# Designing an antibody Fv against a bacterial thioesterase-like protein

The target was a bacterial fluoroacetyl-CoA-specific thioesterase-like domain-containing protein.

Target sequence: MKPEFKEGLSAEVEKETTEADSAPHLARPVFSTPAMVALMERTSIALLKPYMEEGENSVGAKICVSHIAGTIIGQKVRCKSTVEAIAGRRVTFAVVAYNEKEKIGEGTHERVVIQAKRFAAQ

Starting Fv, with VH and VL each numbered sequentially: VH: QVQLVQSGAEVKKPGASVKVSCKASGYTFTRSFINWMRQAPGQGLEWMGWINAKLGITKYADKFQGRVTFTLDTSISTAYMELSRLRSDDTAVYYCARLDVVTTYGFDYWGQGTLVTVSS VL: DVVMTQSPLSLPVTLGQPASISCRSSQSVPIIFGLFGLHWYLQKPGQSPQLLIYKDSNRFSGVPDRFSGSGSGTDFTLKISRVEAEDVGVYYCMQLLHAPPTFGQGTKLEIK

Backbone model:
């Protein structure tokens, strides 16, 4: 990781909810817990990306979250991920998601930074 | 002020089609589902389906599947309901109602209704 | 489909007296994550339905405080503490959780 990478860094991702994000057959399609988790993971990956060195990547190790409020499909949702702790190659993120009205989920996500072999033309 | 204004009454013969418009004002049209209900004379309310005003995705009640089509013109904040192969038992007042996806008050604002009379 | 059963279907009331309307659902209609629940509508003569109560007990904007909703799960009640002439019409309960949305058969309130 680049030297600028430190605790307290954050990123946000916003997306339009679509029917693909919905839970099974309710009277209205509702943004699913798996879709919220996917947004939280994507946001944490996006946070890391500017600080990755050549050949680095990350893998998800843990997700522990609560889904607090429902979201009817057709709203925007957003997630903020913040670096809460760094222990060697393990990074812990605080993740929080919102719909257009309120907080809909929160918790923690852990990713492990891995070194893929450097093999660019050297 | 939120308002839904529907097109005027129609008289149709069996086998014809009818297209009812629902023009919305006073709110962000694409932040809603437009739901369609009908009410036969002296009867209760029956849900026909919805259209998502942002995505254009539709859901039709099974009873109307294959006969009803919902469409939008978002440039004029208008939803349309077309019912084909009309029968005498389709005589009813047809209503549009909004569901705001953020406030989630249910069907909080309704159009004034459109009487469709099907007779030979 | 979830069946919504109202009682009574006809409700003659003396002006200024209380009124109570029951709605029972064939399946539970909970509030889930601040969504859904049971809604009440009034359709005055010659008018479209208007929202009175959303999510079991919340009065919609502009609805007088003589209207109240209560209940949960499968059994719900709409109460009018003192009936006024403008309250005449047909009252409907409606659920919006289970596909498809369904309405009760209506309760016609009249002044006797």
């Amino acid at each position: 990781m680049k030297p600028e990478f430190k605790e307290g860094l954050s990123a946000e991702v916003e997306k339009e909810t679509t029917e693909a994000d919905s839970a099974p057959h309710l009277a209205r399609p509702v943004f699913s817990t798996p879709a919220m988790v996917a947004l939280m993971e994507r946001t944490s990956i996006a946070l890391l990306k500017p600080y990755m060195e050549e050949g680095e990547n990350s893998v998800g190790a843990k997700i522990c979250v609560s889904h607090i409020a429902g979201t009817i499909i057709g709203q925007k949702v957003r997630c903020k991920s913040t670096v809460e702790a760094i222990a060697g190659r393990r990074v812990t993120f605080a993740v929080v998601a919102y719909n257009e009205k309120e907080k809909i989920g929160e918790g923690t996500h852990e990713r492990v930074v891995i070194q893929a072999k450097r093999f660019a033309a050297q | 002020q939120v308002q839904l204004v529907q097109s005027g009454a129609e008289v149709k013969k069996p086998g014809a089609s009818v297209k009812v418009s629902c023009k919305a004002s006073g709110y962000t049209f694409t932040r809603s589902f437009i739901n369609w209900m009908r009410q036969a004379p002296g009867q209760g309310l029956e849900w026909m389906g919805w259209i998502n005003a942002k995505l254009g995705i539709t859901k039709y009640a099974d009873k109307f599947q294959g006969r009803v089509t919902f469409t939008l013109d978002t440039s004029i904040s208008t939803a349309y309901m077309e019912l084909s192969r009309l029968r005498s038992d389709d005589t009813a007042v047809y209503y549009c109602a909004r569901l705001d996806v953020v406030t989630t008050y249910g069907f909080d604002y309704w159009g004034q209704g459109t009487l469709v009379t099907v007779s030979s | 489909d979830v069946v919504m059963t109202q009682s009574p279907l006809s409700l003659p009331v003396t002006l200024g007296q209380p009124a109570s309307i029951s709605c029972r659902s064939s399946q539970s209609v909970p509030i889930i994550f601040g969504l859904f629940g049971l809604h009440w509508y009034l359709q005055k003569p010659g008018q479209s339905p208007q929202l009175l109560i959303y999510k079991d007990s919340n009065r919609f904007s502009g609805v007088p405080d003589r209207f109240s909703g209560s209940g949960s799960g499968t059994d719900f009640t709409l109460k009018i503490s003192r009936v006024e002439a403008e309250d005449v019409g047909v009252y409907y309960c409606m659920q919006l959780l289970h596909a498809p949305p369904t309405f009760g058969q209506g309760t016609k309130l009249e002044i006797k």

All structures and binding effects described here were computed, and none was measured.

1. The first candidate changed the starting design by Y105E in VH. This tyrosine sat in CDR-H3 and had no consistent contact with the target. The ranking stayed about the same, so the starting design remained the current lead. Glutamate found no lasting partner either, which probably explained why an aromatic ring could be traded for a negative charge with so little effect.

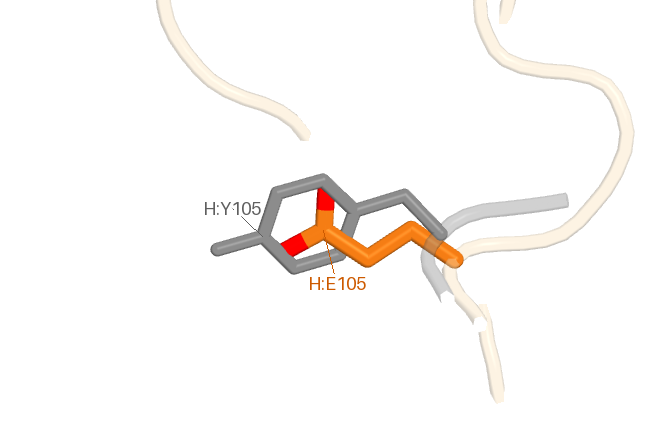
VH Y105E, with no target residue near enough to draw; close-ups show the old side chain in gray, the new one in orange and any target residues in blue. The close-ups each come from a single predicted structure, whose polar contacts are dashed; the discussion ignores those that don't recur across predictions.

2. VH L99P replaced a CDR-H3 leucine that rested against the target's Arg28. The candidate ranked worse and was set aside. Its position on the target was too uncertain for new contacts to be read. Proline restricts the backbone and has less reach than leucine, so it may have distorted the loop while taking support away from the arginine.

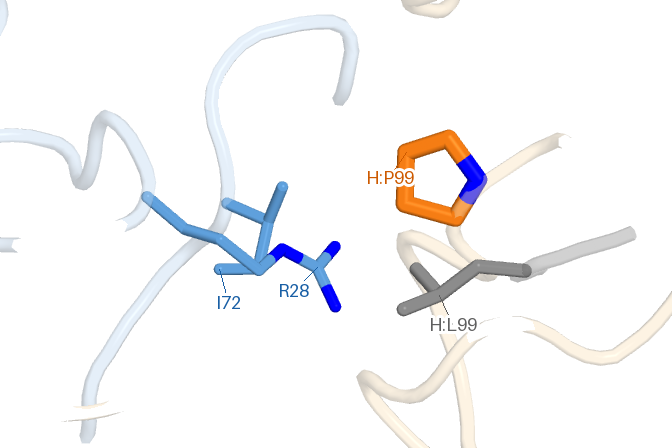
VH L99P, with target residues Arg28 and Ile72.

3. In CDR-L1, VL L35Y changed a leucine that lay against Val30, Gly70 and Ile72 of the target. This was predicted to weaken binding, and leucine stayed. No reliable arrangement of the complex emerged. One plausible reading was that this nonpolar patch suited a compact, branched side chain and had too little room for tyrosine's ring and hydroxyl.

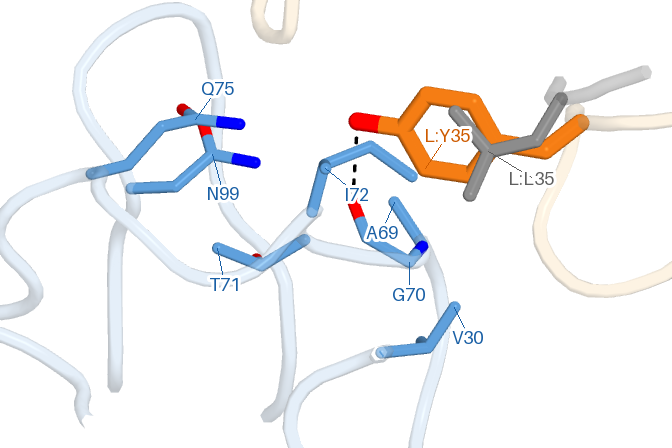
VL L35Y among target residues including Val30, Gly70 and Ile72.

4. VH K54D reversed the charge of a CDR-H2 lysine that formed a salt bridge with the target's Glu16. The modelled interaction got weaker, and the change was dropped. The Fv could not be placed with confidence, but the chemistry suggested a cause: aspartate would remove the attraction and put a negative charge near another one.

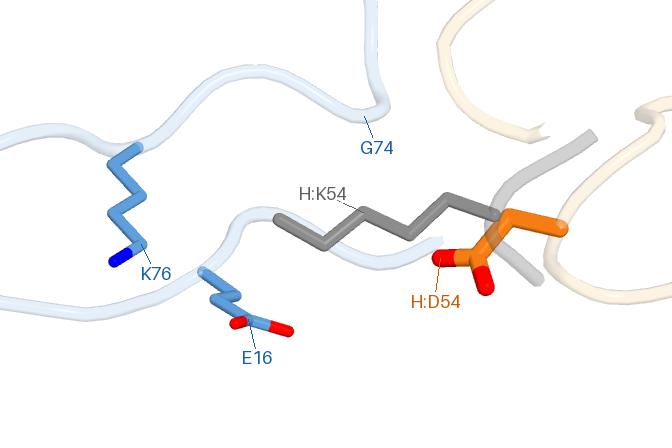
VH K54D, with Glu16, Gly74 and Lys76 of the target.

5. The next candidate carried VL A99F in CDR-L3, where alanine only grazed the target's Leu26 and Ala27. It ranked about level with the current lead and was not adopted. Phenylalanine did settle against Ala27 of the target, but contact with so small a residue apparently offered little return for a much larger side chain.

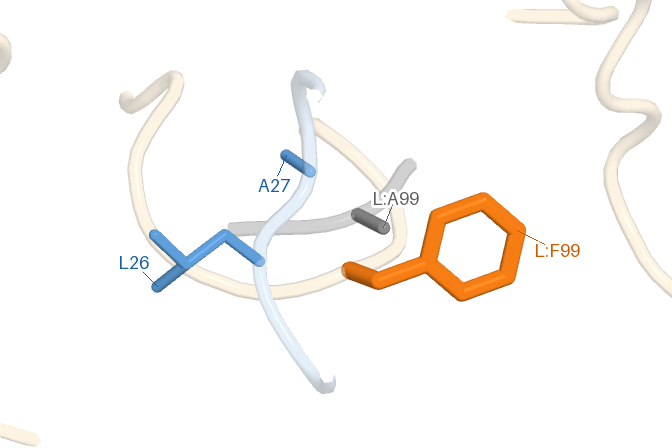
VL A99F beside the target's Leu26 and Ala27.

6. VH T104L altered a CDR-H3 threonine in contact with the target's Ile72. The change was expected to hurt binding, so threonine was retained. There was no dependable picture of the new contacts. Although leucine is a natural chemical partner for isoleucine, its extra bulk may not have fitted, or the loop may have relied on threonine for its shape.

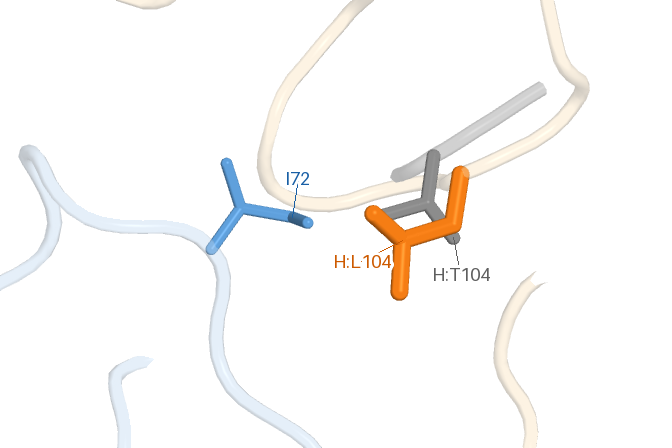
VH T104L and the target's Ile72.

7. VL F33L changed a CDR-L1 phenylalanine that leaned on the target's Ala69 and Gly70 and shared a backbone-to-backbone hydrogen bond with that glycine. The candidate ranked better and became the current lead. Leucine preserved those interactions and also reached His67 and Ile68 of the target. A smaller, branched side chain probably followed this stretch of surface more closely than a flat ring could.

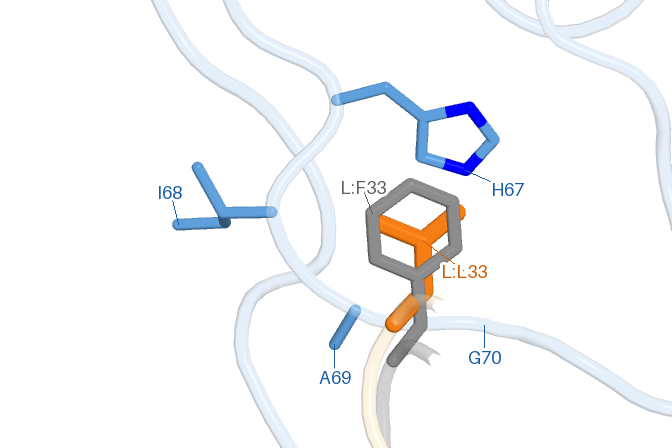
VL F33L alongside target residues His67, Ile68, Ala69 and Gly70.

8. In CDR-H2, VH N52H replaced an asparagine that hydrogen-bonded to the backbone of the target's Ile73. The modelled interaction got stronger, and the change joined VL F33L in the current lead. Histidine made the same hydrogen bond, while nearby VH Lys54 lost its packing against the target's Gly74. These contacts did not explain the gain, though the ring may have presented its polar group in a more favorable geometry.

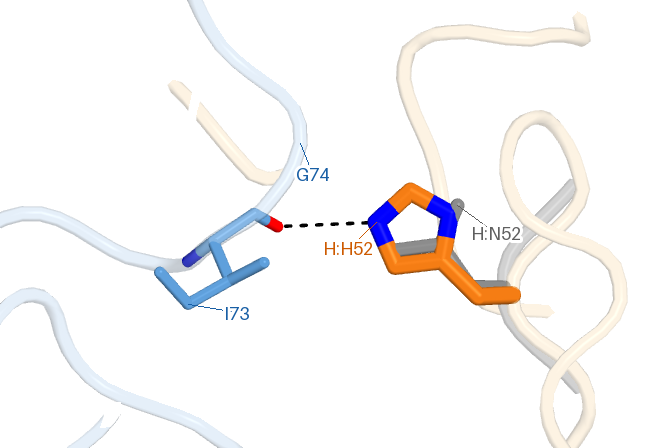
VH N52H, with Ile73 and Gly74 of the target.

9. VL L33Y put tyrosine in place of the leucine that ran along the target from His67 to Gly70. It was predicted to weaken binding and was not kept. Tyrosine held the backbone hydrogen bond and most of the packing but no longer met the target's Ile68, and VL Phe36 lost contact with the target's Leu26. Together with the earlier phenylalanine, this suggested that aromatic rings fitted here less well than leucine.

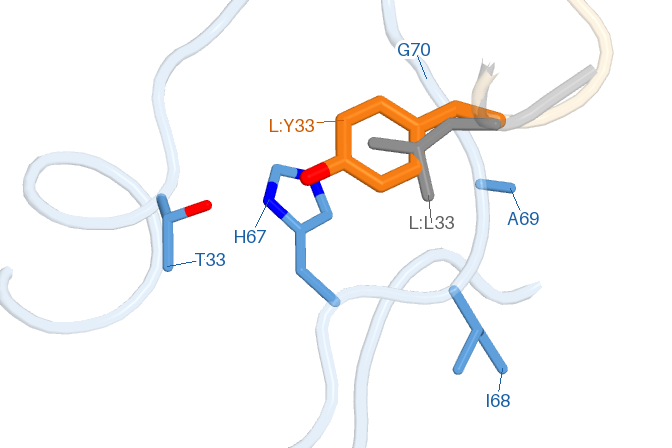
VL L33Y, with the target's Thr33 and the stretch from His67 to Gly70.

10. VH I57T changed a CDR-H2 isoleucine that sat against Glu19, in a helix of the target. Predicted binding was essentially unchanged, and the current lead stood. Threonine kept that contact and added a hydrogen bond to the glutamate. Elsewhere, VH Val101 gained packing against the target's Gln75, and VL Phe36 exchanged the target's Leu26 for Val30. The new bond may only have repaid the cost of taking polar groups out of water.

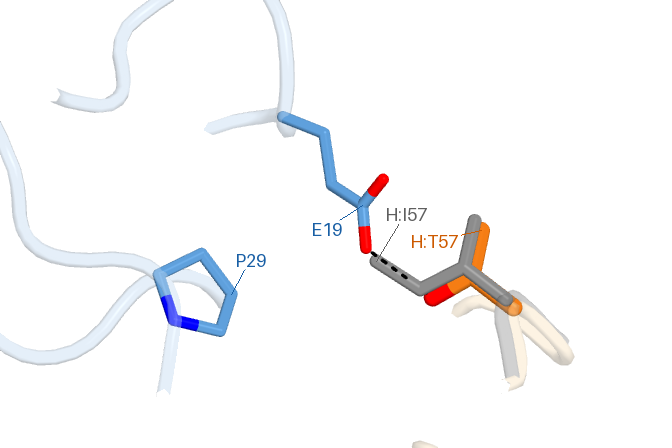
VH I57T near target residues Glu19 and Pro29.

11. Also in CDR-H2, VH L55S shortened a leucine that lightly brushed Thr17, Thr18, Glu19 and Ile73 of the target. This candidate ranked worse and went no further. Serine made no stable contact, and the hydrogen bond from VH His52 to the target's Ile73 disappeared. VL Phe36 also lost the target's Leu26, although VH Val101 gained packing with its Gln75. Leucine may therefore have mattered mainly by holding the neighboring histidine in place.

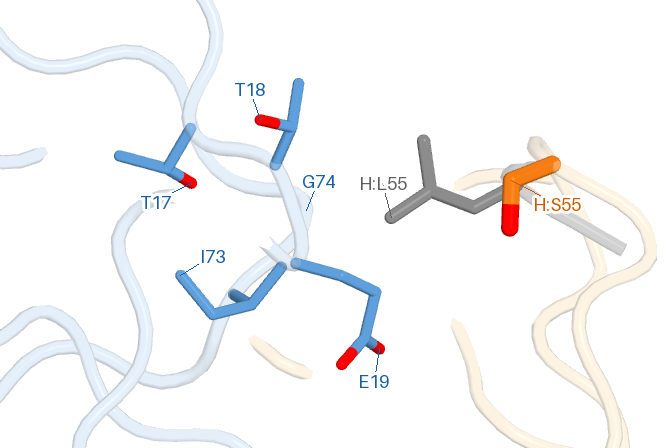
VH L55S, with Thr17, Thr18, Glu19, Ile73 and Gly74 of the target.

12. VL F36E introduced an acid into CDR-L1, where phenylalanine touched the target's Leu26 and Arg28 in the current lead. The change was expected neither to help nor to hurt, and was left out. Glutamate formed a salt bridge with that arginine, while VL Leu97 picked up contact with the target's Leu26. The new charge pair probably just offset the loss of the ring's packing.

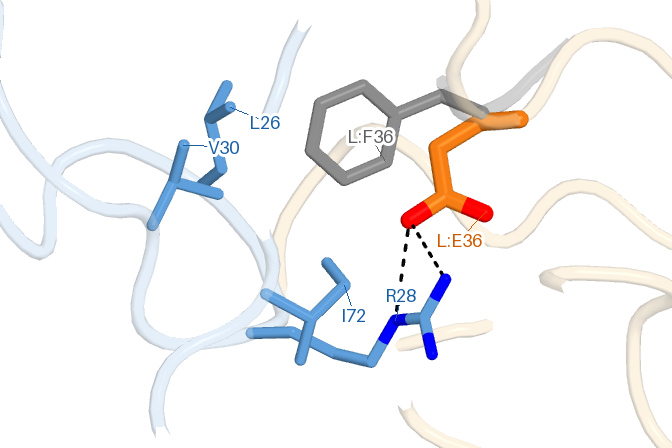
VL F36E among the target's Leu26, Arg28, Val30 and Ile72.

13. VL L96E placed an acid in CDR-L3, replacing a leucine that made only glancing contact with the target's Ala27 and Arg28. It was predicted to strengthen binding and was carried into the current lead. Glutamate formed a salt bridge with the arginine, and VL Phe36 gained contact with the target's Val30. Unlike VL F36E, this change gave up very little packing to obtain its charge pair, which likely accounted for the difference.

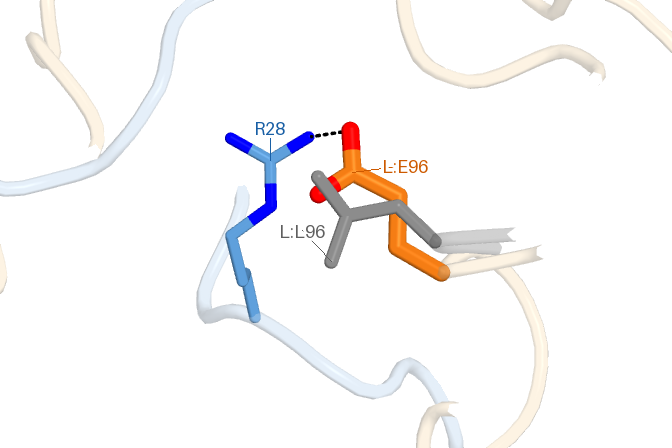
VL L96E and the target's Arg28.

14. VH L99I exchanged the CDR-H3 leucine lying against the target's Arg28 for its isomer. The modelled interaction held roughly steady, so leucine remained. Isoleucine rested on the same arginine. Set beside the proline result, this suggested that the position tolerated different branching as long as the residue kept a similar size and an ordinary backbone.

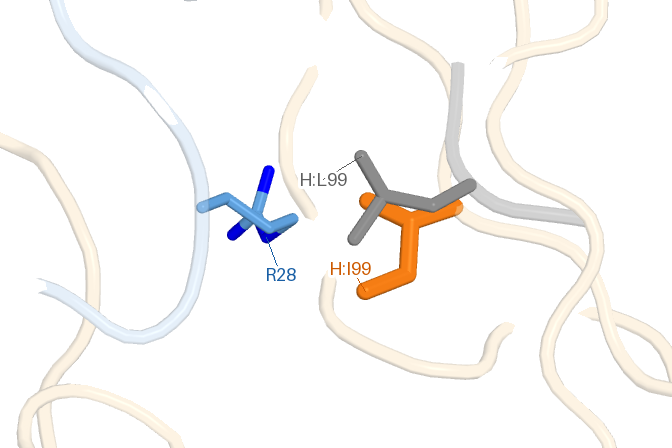
VH L99I beside Arg28 of the target.

15. With VH H52F, phenylalanine replaced the CDR-H2 histidine that hydrogen-bonded to the target's Ile73 backbone. The candidate ranked worse, and histidine stayed. The new ring lay against Ile73 and Gly74 of the target without that bond, while VH Lys54 gained packing against the glycine and a hydrogen bond to its backbone. Those additions apparently could not compensate, suggesting that histidine's polar nitrogen mattered along with its shape.

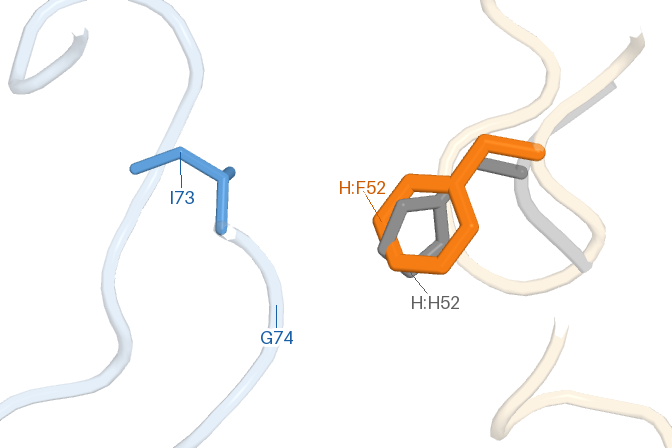
VH H52F, with target residues Ile73 and Gly74.

16. VL L33Q changed the CDR-L1 leucine that by then contacted His67, Ala69 and Gly70 of the target. The modelled interaction got weaker, and the change was discarded. Glutamine retained those contacts and the backbone hydrogen bond, and even added a hydrogen bond to the target's His67. The contacts alone did not account for the result; partly burying a polar amide may have cost more than the new bond returned.

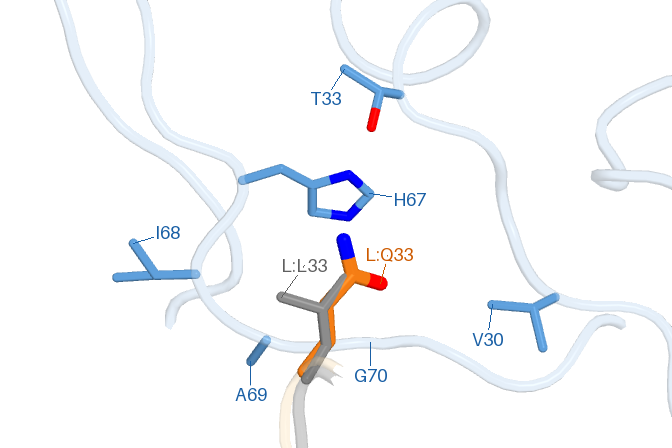
VL L33Q, with the target's Val30, Thr33 and His67 through Gly70.

17. VH H52P substituted proline for the histidine bonded to the backbone of the target's Ile73. This was expected to hurt binding, leaving the current lead in place. Proline had no persistent contact with the target. In addition, VH Phe33 lost its packing against the target's Ile72, and VH Trp50 lost its hydrogen bond to the target's Ala27 backbone. The spread of these losses suggested that proline had disturbed CDR-H2 and its surroundings.

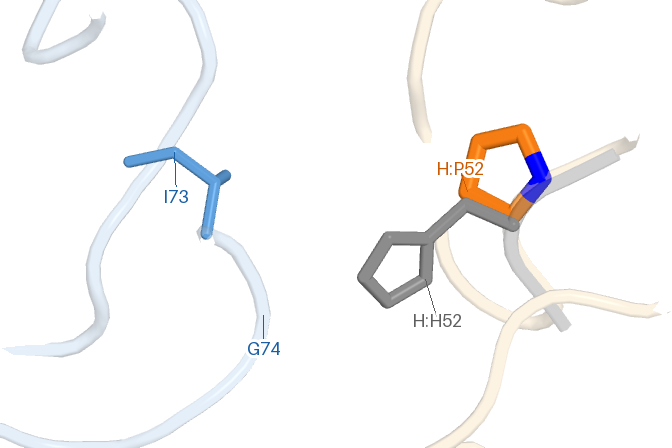
VH H52P near the target's Ile73 and Gly74.

The best design overall was candidate 13, which combined VH N52H with VL F33L and VL L96E. It ranked far better than the starting design, and its interface was predicted with moderate confidence.

Final sequence: VH: QVQLVQSGAEVKKPGASVKVSCKASGYTFTRSFINWMRQAPGQGLEWMGWIHAKLGITKYADKFQGRVTFTLDTSISTAYMELSRLRSDDTAVYYCARLDVVTTYGFDYWGQGTLVTVSS VL: DVVMTQSPLSLPVTLGQPASISCRSSQSVPIILGLFGLHWYLQKPGQSPQLLIYKDSNRFSGVPDRFSGSGSGTDFTLKISRVEAEDVGVYYCMQELHAPPTFGQGTKLEIK

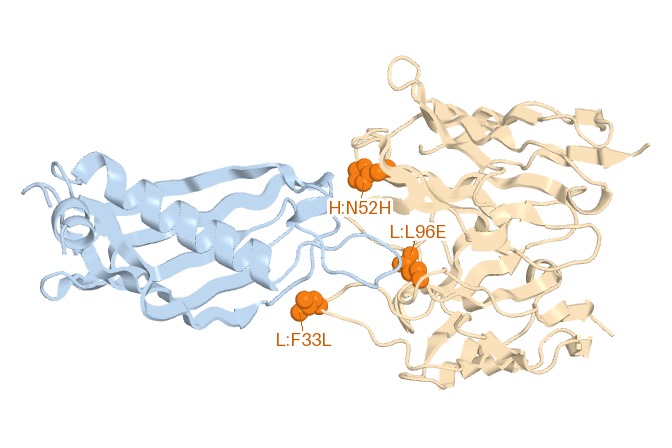
The whole final complex, with the target in pale blue, the Fv in pale orange and the side chains that differ from the start as orange spheres.

The predictions favored a binder that gripped the target's loops at Leu26 to Val30 and Ile68 to Ile73. At the first, the target's Arg28 was best served by an acid at VL 96, with VH Phe33 and a leucine or isoleucine at VH 99 against it. VH Trp50 and the backbone of VL Leu97 hydrogen-bonded to the backbone of the target's Ala27. Along the second loop, leucine was the preferred side chain among those tried at VL 33 and VL 35, and histidine at VH 52 offered a ring that could also hydrogen-bond. Beyond these loops, VH Val101 and Val102 met the target's Gln75, and the predictions favored keeping the positive VH Lys54 opposite the target's Glu16.

They disfavored proline at VH 52 or VH 99, phenylalanine at VH 52, an acid at VH 54, aromatic rings or glutamine at VL 33, and tyrosine at VL 35. Lightly engaged positions also called for care, since serine at VH 55 and leucine at VH 104 both ranked worse. An extra hydrogen bond or salt bridge was not enough by itself: the added polar contact that was predicted to strengthen binding paired with the target's Arg28 while leaving the surrounding nonpolar packing in place.